Designing a nanobody against a C-C motif chemokine

The target is a C-C motif chemokine from Percomorphaceae, with this sequence: MACRKDFLLTALLSLLVLSTFIDNTQSASCCLRYVRRPRSCTPMLGYTIQTINHACDIEAIIFHLPGRFVCANPKADWTQRGVACLDERRRKTTEIIEATTQANTTSA

The nanobody we start from is: QLQLVESGGGLVQAGGSMRLSCAASRNIGGYTMGWHRQAPGKQRELVAKIFSIYPDYADSVKGRFTISRDNTKNTVYLQMNSLKVEDTAVYYCAATDLLTDKTYWGQGTQVTVSS

Co-folded model of the target and the binder:
């Protein structure tokens, strides 16, 4: 009788620990490999840089698209063009914001 | 116009080390920086390139050469260790504009490795 209850508690704790390990590994959200085909910058929303760490074994550029991510090889020419495209888009947006702020301040 | 000026070349004994520098006339953000070399009678070949924090090397120099960049100084470096006679060449700094695909070249610096 007591051994059955202790076994169930031990089994439950083991499942909880396993769930924690699985969640931690999955929540790292690492690229494990790269897409093989180039992708256009046009639909991209942004990117993140993946470096090698405890959870991630490869370096990657993670392009953000509506509803999904694309894992890209940082050494590939198309990846580098995509990053440059997104950086330029951000730069142009910053210029518009700064010009608008300047105009508002000057007209006061 | 982006201008690139190499320095640090010269004569070195086989097994020795040398560091090349490439100073850019403006901000090198937005460029993939690299080193190429051309030995007499041979085609110019890629030695190393660096995008952001990601270097890439020709197989013939892996483990011996290290490329790095300092964007605050607009400078790219090539650390060359365990030099061989076959590394003798003119080394050119290159910058590729990632938006236009235009490549800018330096004038080159001679590296001579004697046995």
């Amino acid at each position: 009788m007591a051994c059955r209850k202790d076994f169930l508690l031990t089994a439950l704790l083991s499942l909880l620990v396993l769930s924690t390990f699985i969640d931690n590994t999955q929540s790292a959200s690492c690229c494990l490999r790269y897409v093989r085909r180039p992708r256009s910058c046009t639909p991209m929303l942004g990117y993140t840089i993946q470096t090698i760490n405890h959870a991630c074994d490869i370096e990657a550029i993670i392009f953000h698209l509506p509803g999904r991510f694309v894992c890209a090889n940082p050494k590939a020419d198309w990846t580098q063009r995509g990053v440059a495209c997104l950086d330029e888009r951000r730069r142009k947006t910053t210029e518009i914001i700064e010009a608008t702020t300047q105009a508002n301040t000057t007209s006061a | 116009q982006l201008q690139l000026v190499e320095s640090g070349g010269g004569l070195v004994q086989a097994g020795g080390s040398m560091r090349l520098s490439c100073a850019a006339s403006r901000n090198i953000g937005g460029y993939t920086m690299g080193w190429h070399r051309q030995a007499p009678g041979k085609q110019r070949e890629l030695v190393a390139k660096i995008f952001s924090i990601y270097p890439d090397y020709a197989d013939s120099v892996k483990g011996r050469f290290t490329i790095s960049r300092d964007n605050t100084k607009n400078t790219v470096y090539l650390q060359m260790n365990s030099l061989k006679v076959e590394d003798t060449a003119v080394y050119y700094c290159a910058a590729t504009d990632l938006l236009t695909d235009k490549t800018y070249w330096g004038q080159g610096t001679q590296v001579t490795v004697s046995s």

Every structure and every verdict on binding here comes from prediction, and none has been measured.

We begin with Y54→I, in the nanobody's CDR2, numbering each chain sequentially. The variant ranks lower than the starting design. The tyrosine rests against target residues I49, E59, I61 and P74, a largely hydrophobic patch. With isoleucine, the nanobody cannot be placed reliably on the target, so we have no new contacts to inspect. A short, branched side chain may simply cover too little of the patch. The starting design remains the current lead.

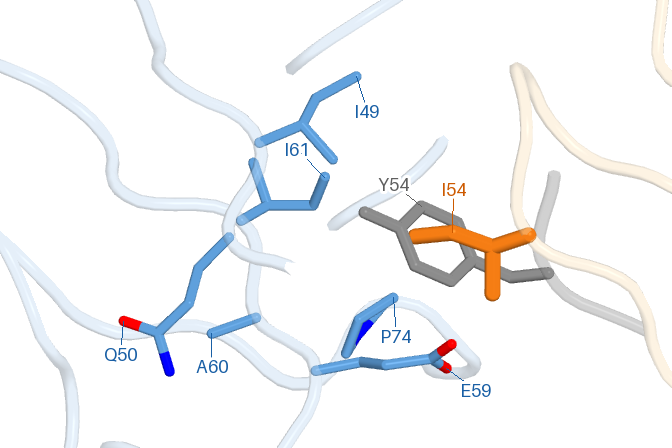
Y54→I, with the old side chain in gray, the new one in orange, and target residues including I49, E59, I61 and P74 in blue. Throughout, dashed lines are the polar contacts of just the one model drawn; some don't hold up in repeat predictions, and the text doesn't count them.

Next comes D101→T, in CDR3, and computed binding is essentially unchanged. The aspartate forms a salt bridge with R81 on a target helix, whereas threonine makes no lasting contact. That bridge appears to be worth little, as is often the case when water can satisfy both charges. We keep D101.

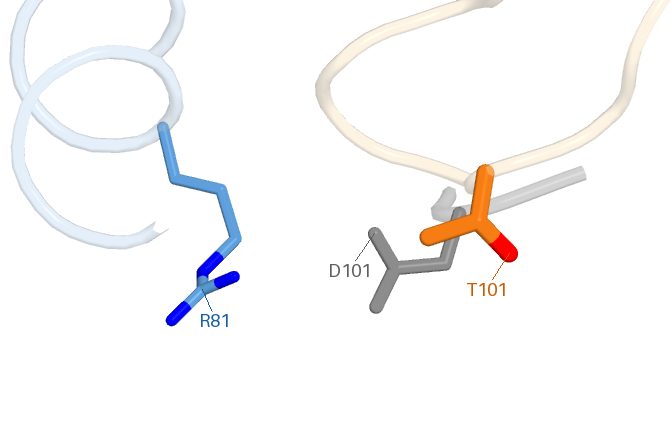
D101→T beside target residue R81.

Now take Y54→F. This variant is predicted to bind far better. Phenylalanine lies against the same target residues, I49, E59, I61 and P74, so the contacts alone do not explain the gain. Chemically, we have removed only a hydroxyl. A reasonable inference is that the patch suits an aromatic ring but does not repay the cost of taking a polar group out of water. The F54 variant becomes the current lead.

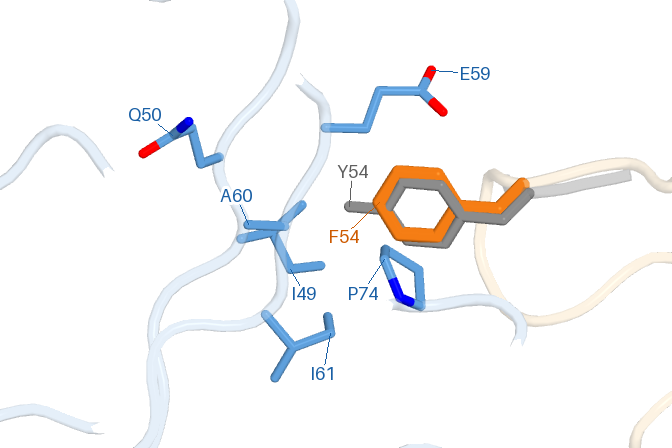
Y54→F among target residues I49, E59, I61 and P74.

On that background we try F51→I, also in CDR2, and the result is far inferior by the score. F51 sits against Q80 and V83 of the target helix, while the isoleucine variant yields no trustworthy model of the complex. Both side chains are hydrophobic, which suggests that the size or flat shape of the ring matters as well. F51 stays.

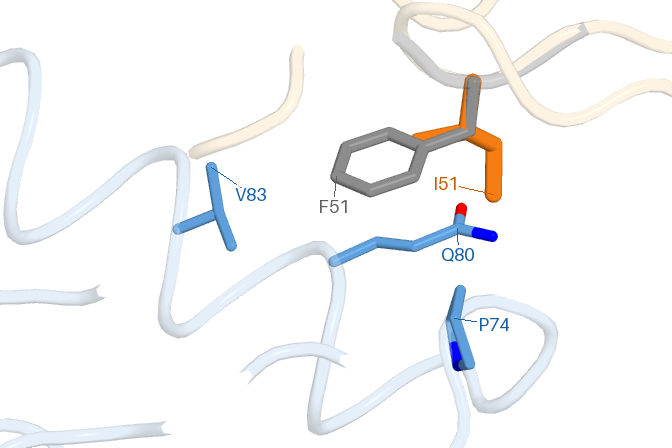
F51→I laid onto the earlier design's pose, with target residues P74, Q80 and V83.

One position along, we have S52→K, and computed binding goes up. The serine only grazes target I49. Lysine is much longer and positively charged, and it reaches D87 on the target helix to form a salt bridge. That new pairing is the likely source of the gain. K52 joins F54 in the current lead.

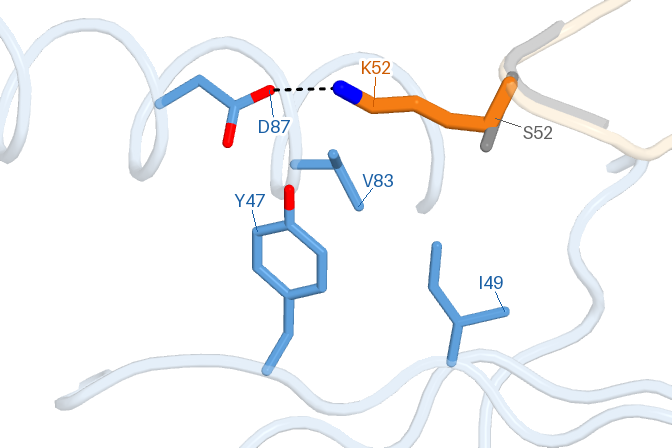
S52→K with target residues Y47, I49, V83 and D87.

Over in CDR1, G29→E ranks about level with the current lead. Neither glycine nor glutamate holds a contact with the target, so the added charge presumably has nothing to act on. The replacement is not carried forward.

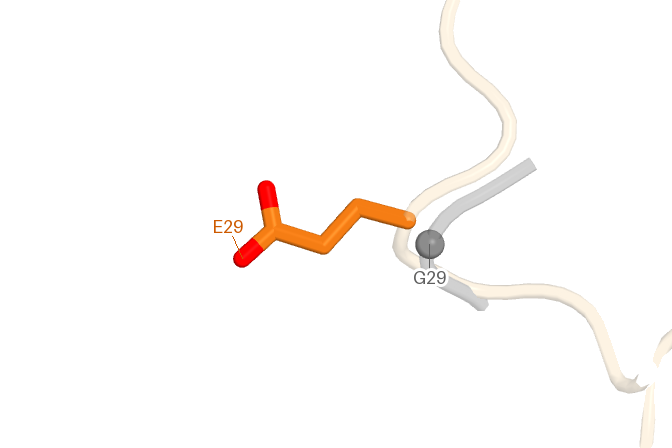
G29→E, with no target residue near enough to be drawn.

Back in CDR2, I53→N is predicted to bind worse. Isoleucine leans on I49, in a target strand, and the polar asparagine finds no stable partner. Elsewhere, the nanobody's own K49 gains a salt bridge with target D77, but this apparently does not make up for the lost hydrophobic contact. We keep I53.

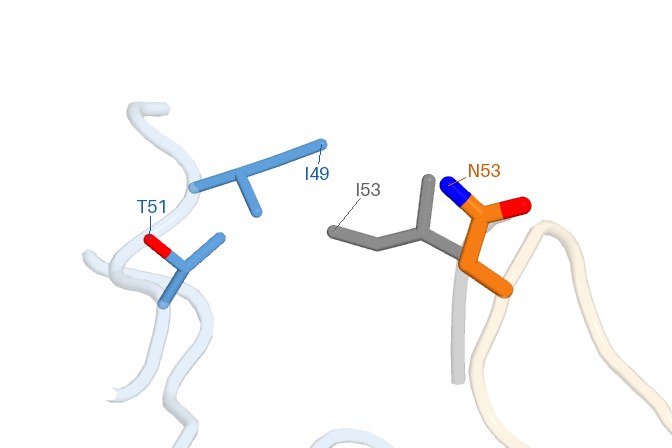
I53→N near target residues I49 and T51.

What about F54→M? Computed binding goes down sharply. Methionine still touches target I49, E59, I61 and P74, so the identity of the partners cannot tell us why. Perhaps a flexible chain fills the space less snugly than a rigid ring, and gives up more freedom in doing so. That reading fits the other results here: the aliphatic side chains fare poorly, and the ring does best without a hydroxyl. The current lead retains F54.

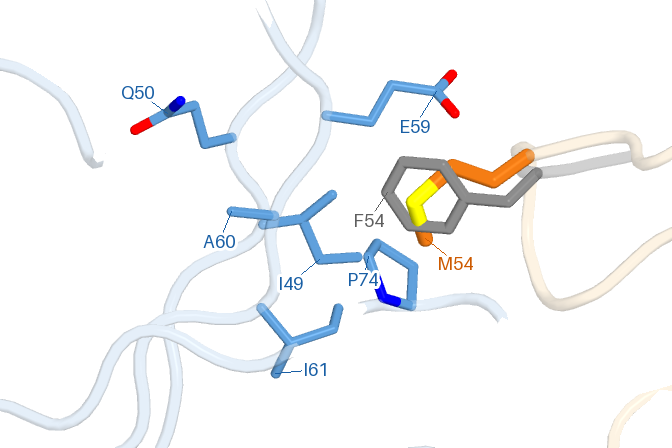
F54→M among target residues I49, E59, I61 and P74.

We turn to F51→T, which ranks far lower. A small, polar side chain replaces the ring that lay against target Q80 and V83, and the prediction no longer settles on a dependable arrangement of the two proteins. As with isoleucine, we can infer that the ring helps seat the nanobody on the helix. We set this variant aside.

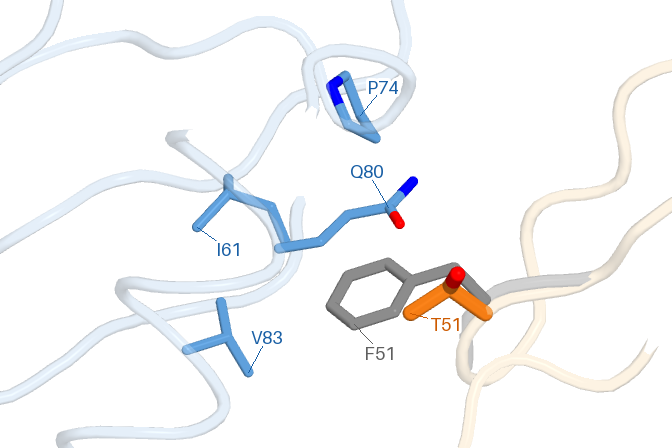
F51→T laid onto the earlier design's pose, with target residues I61, P74, Q80 and V83.

Our next replacement is T32→R, in CDR1, and it is superior by the score. Threonine just brushes target Q80. Arginine hydrogen bonds to Q80 and forms a salt bridge with target D77, while the nanobody's L98 picks up a contact with target R81. The arginine also brings its positive charge close to R81, but the favorable interactions seem to outweigh any repulsion. The current lead now carries T32→R/S52→K/Y54→F.

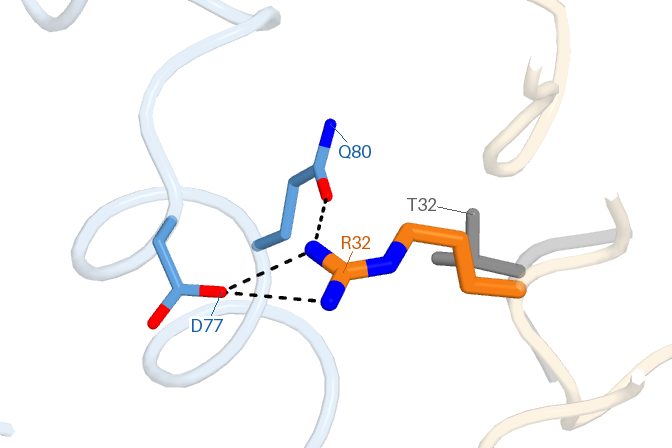
T32→R with target residues D77 and Q80.

From here we try F51→S, and it is predicted to bind far worse. Serine keeps the contact with target Q80 but loses V83. Its neighbors in the nanobody adjust, with K52 hydrogen bonding to target Y47 and I53 settling against target I49. Those additions seem a poor substitute for a large hydrophobic surface over V83, and the current lead stands.

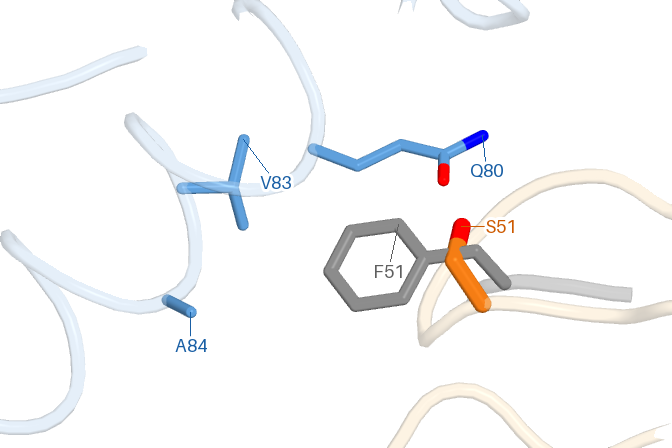
F51→S with target residues Q80, V83 and A84.

Moving to CDR3, L98→V leaves computed binding about where it was. Leucine nestles against target Q80, R81 and A84, with a backbone hydrogen bond to R81, whereas valine only skims those residues. The salt bridge from nanobody D101 to R81 disappears too.

There are possible compensations. Nanobody L99 trades target E88 for R81 and C85, nanobody I53 meets target I49, and R32 no longer sits near the like charge of target R81. The gains and losses may roughly cancel. We stay with L98.

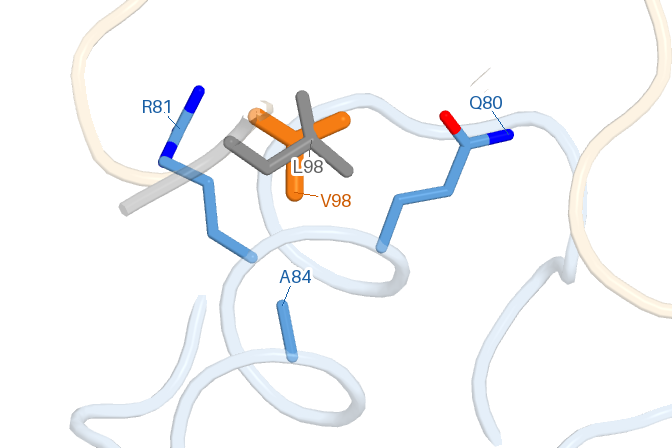
L98→V with target residues Q80, R81 and A84.

At the same position, L98→S ranks far lower. Like valine, serine makes only glancing contact with target Q80, R81 and A84. Again the nanobody loses its D101 salt bridge, gains the I53 contact, and is relieved of the like charge near R32. This time, though, L99 gains no new partners. That difference, together with serine's polarity, may be why one smaller side chain is tolerated and the other is not. L98 is retained.

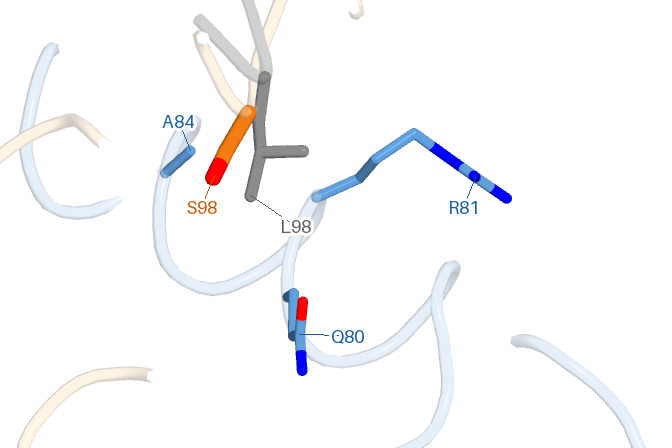
L98→S with target residues Q80, R81 and A84.

Consider R32→F, in CDR1. It is inferior by the score. Phenylalanine can rest on target Q80, but it offers neither the hydrogen bond to that residue nor the salt bridge with D77. Nanobody L98 also loses its packing against target R81. So the benefit of arginine probably comes from its charge and hydrogen bonding more than its bulk, and we keep it.

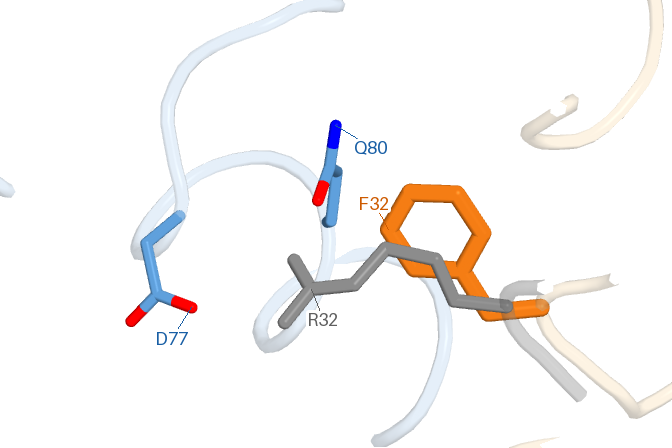
R32→F with target residues D77 and Q80.

We revisit F51→I, now with R32 and K52 in place, and computed binding goes down. This time there is a complex to examine: isoleucine touches target Q80 but misses V83. Nanobody K52 gains a contact with V83 and a hydrogen bond to target Y47, and I53 lies against target I49. The penalty is milder than before, possibly because the added salt bridges help hold the nanobody in position. F51 remains in the current lead.

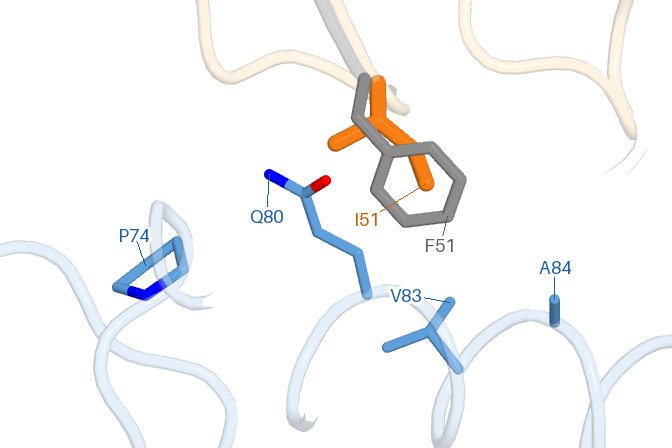
F51→I with target residues P74, Q80, V83 and A84.

Then we have P55→E, in CDR2, which is predicted to bind worse. Proline scarcely reaches target K75, and glutamate gets no firmer hold, forming no salt bridge despite its opposite charge. Nanobody K52 gains a contact with target V83, while F54 loses its contact with target E59. Proline restricts the backbone, so it may help shape the loop that presents F54. We keep P55.

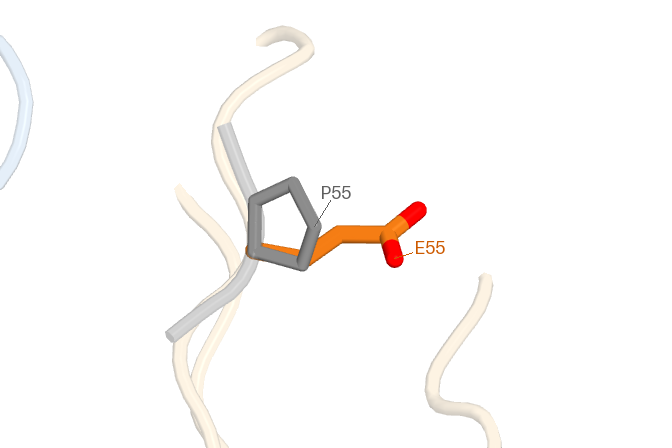
P55→E, with no target residue near enough to be drawn.

The best design overall is T32→R/S52→K/Y54→F. It ranks far higher than the start, and its interface is predicted with confidence. Its sequence is: QLQLVESGGGLVQAGGSMRLSCAASRNIGGYRMGWHRQAPGKQRELVAKIFKIFPDYADSVKGRFTISRDNTKNTVYLQMNSLKVEDTAVYYCAATDLLTDKTYWGQGTQVTVSS

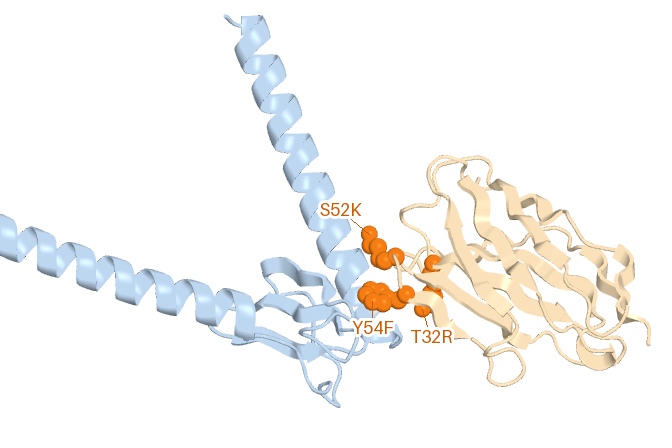
The whole final complex, with the target in pale blue, the nanobody in pale orange, and the side chains of T32→R/S52→K/Y54→F as orange spheres.

So what does this target want from a binder? Above all, the predictions favor phenylalanine at nanobody positions 51 and 54, the first against target Q80 and V83, the second on the patch formed by I49, E59, I61 and P74. Around those rings, they favor long, positive side chains that reach the target's aspartates, with R32 meeting D77 and K52 meeting D87. They also favor a hydrophobic residue at nanobody position 98, where leucine and valine do about equally well, and keeping I53 and P55 in CDR2.

The D101 salt bridge looks dispensable, and a charge at nanobody position 29 makes little difference. The nanobody's D56 and L99 touch the target but are never replaced, so their worth is untested. What the predictions tell us to avoid is giving up either aromatic ring, restoring the hydroxyl at 54, trading the arginine at 32 for uncharged bulk, or putting polar side chains at 53, 55 or 98.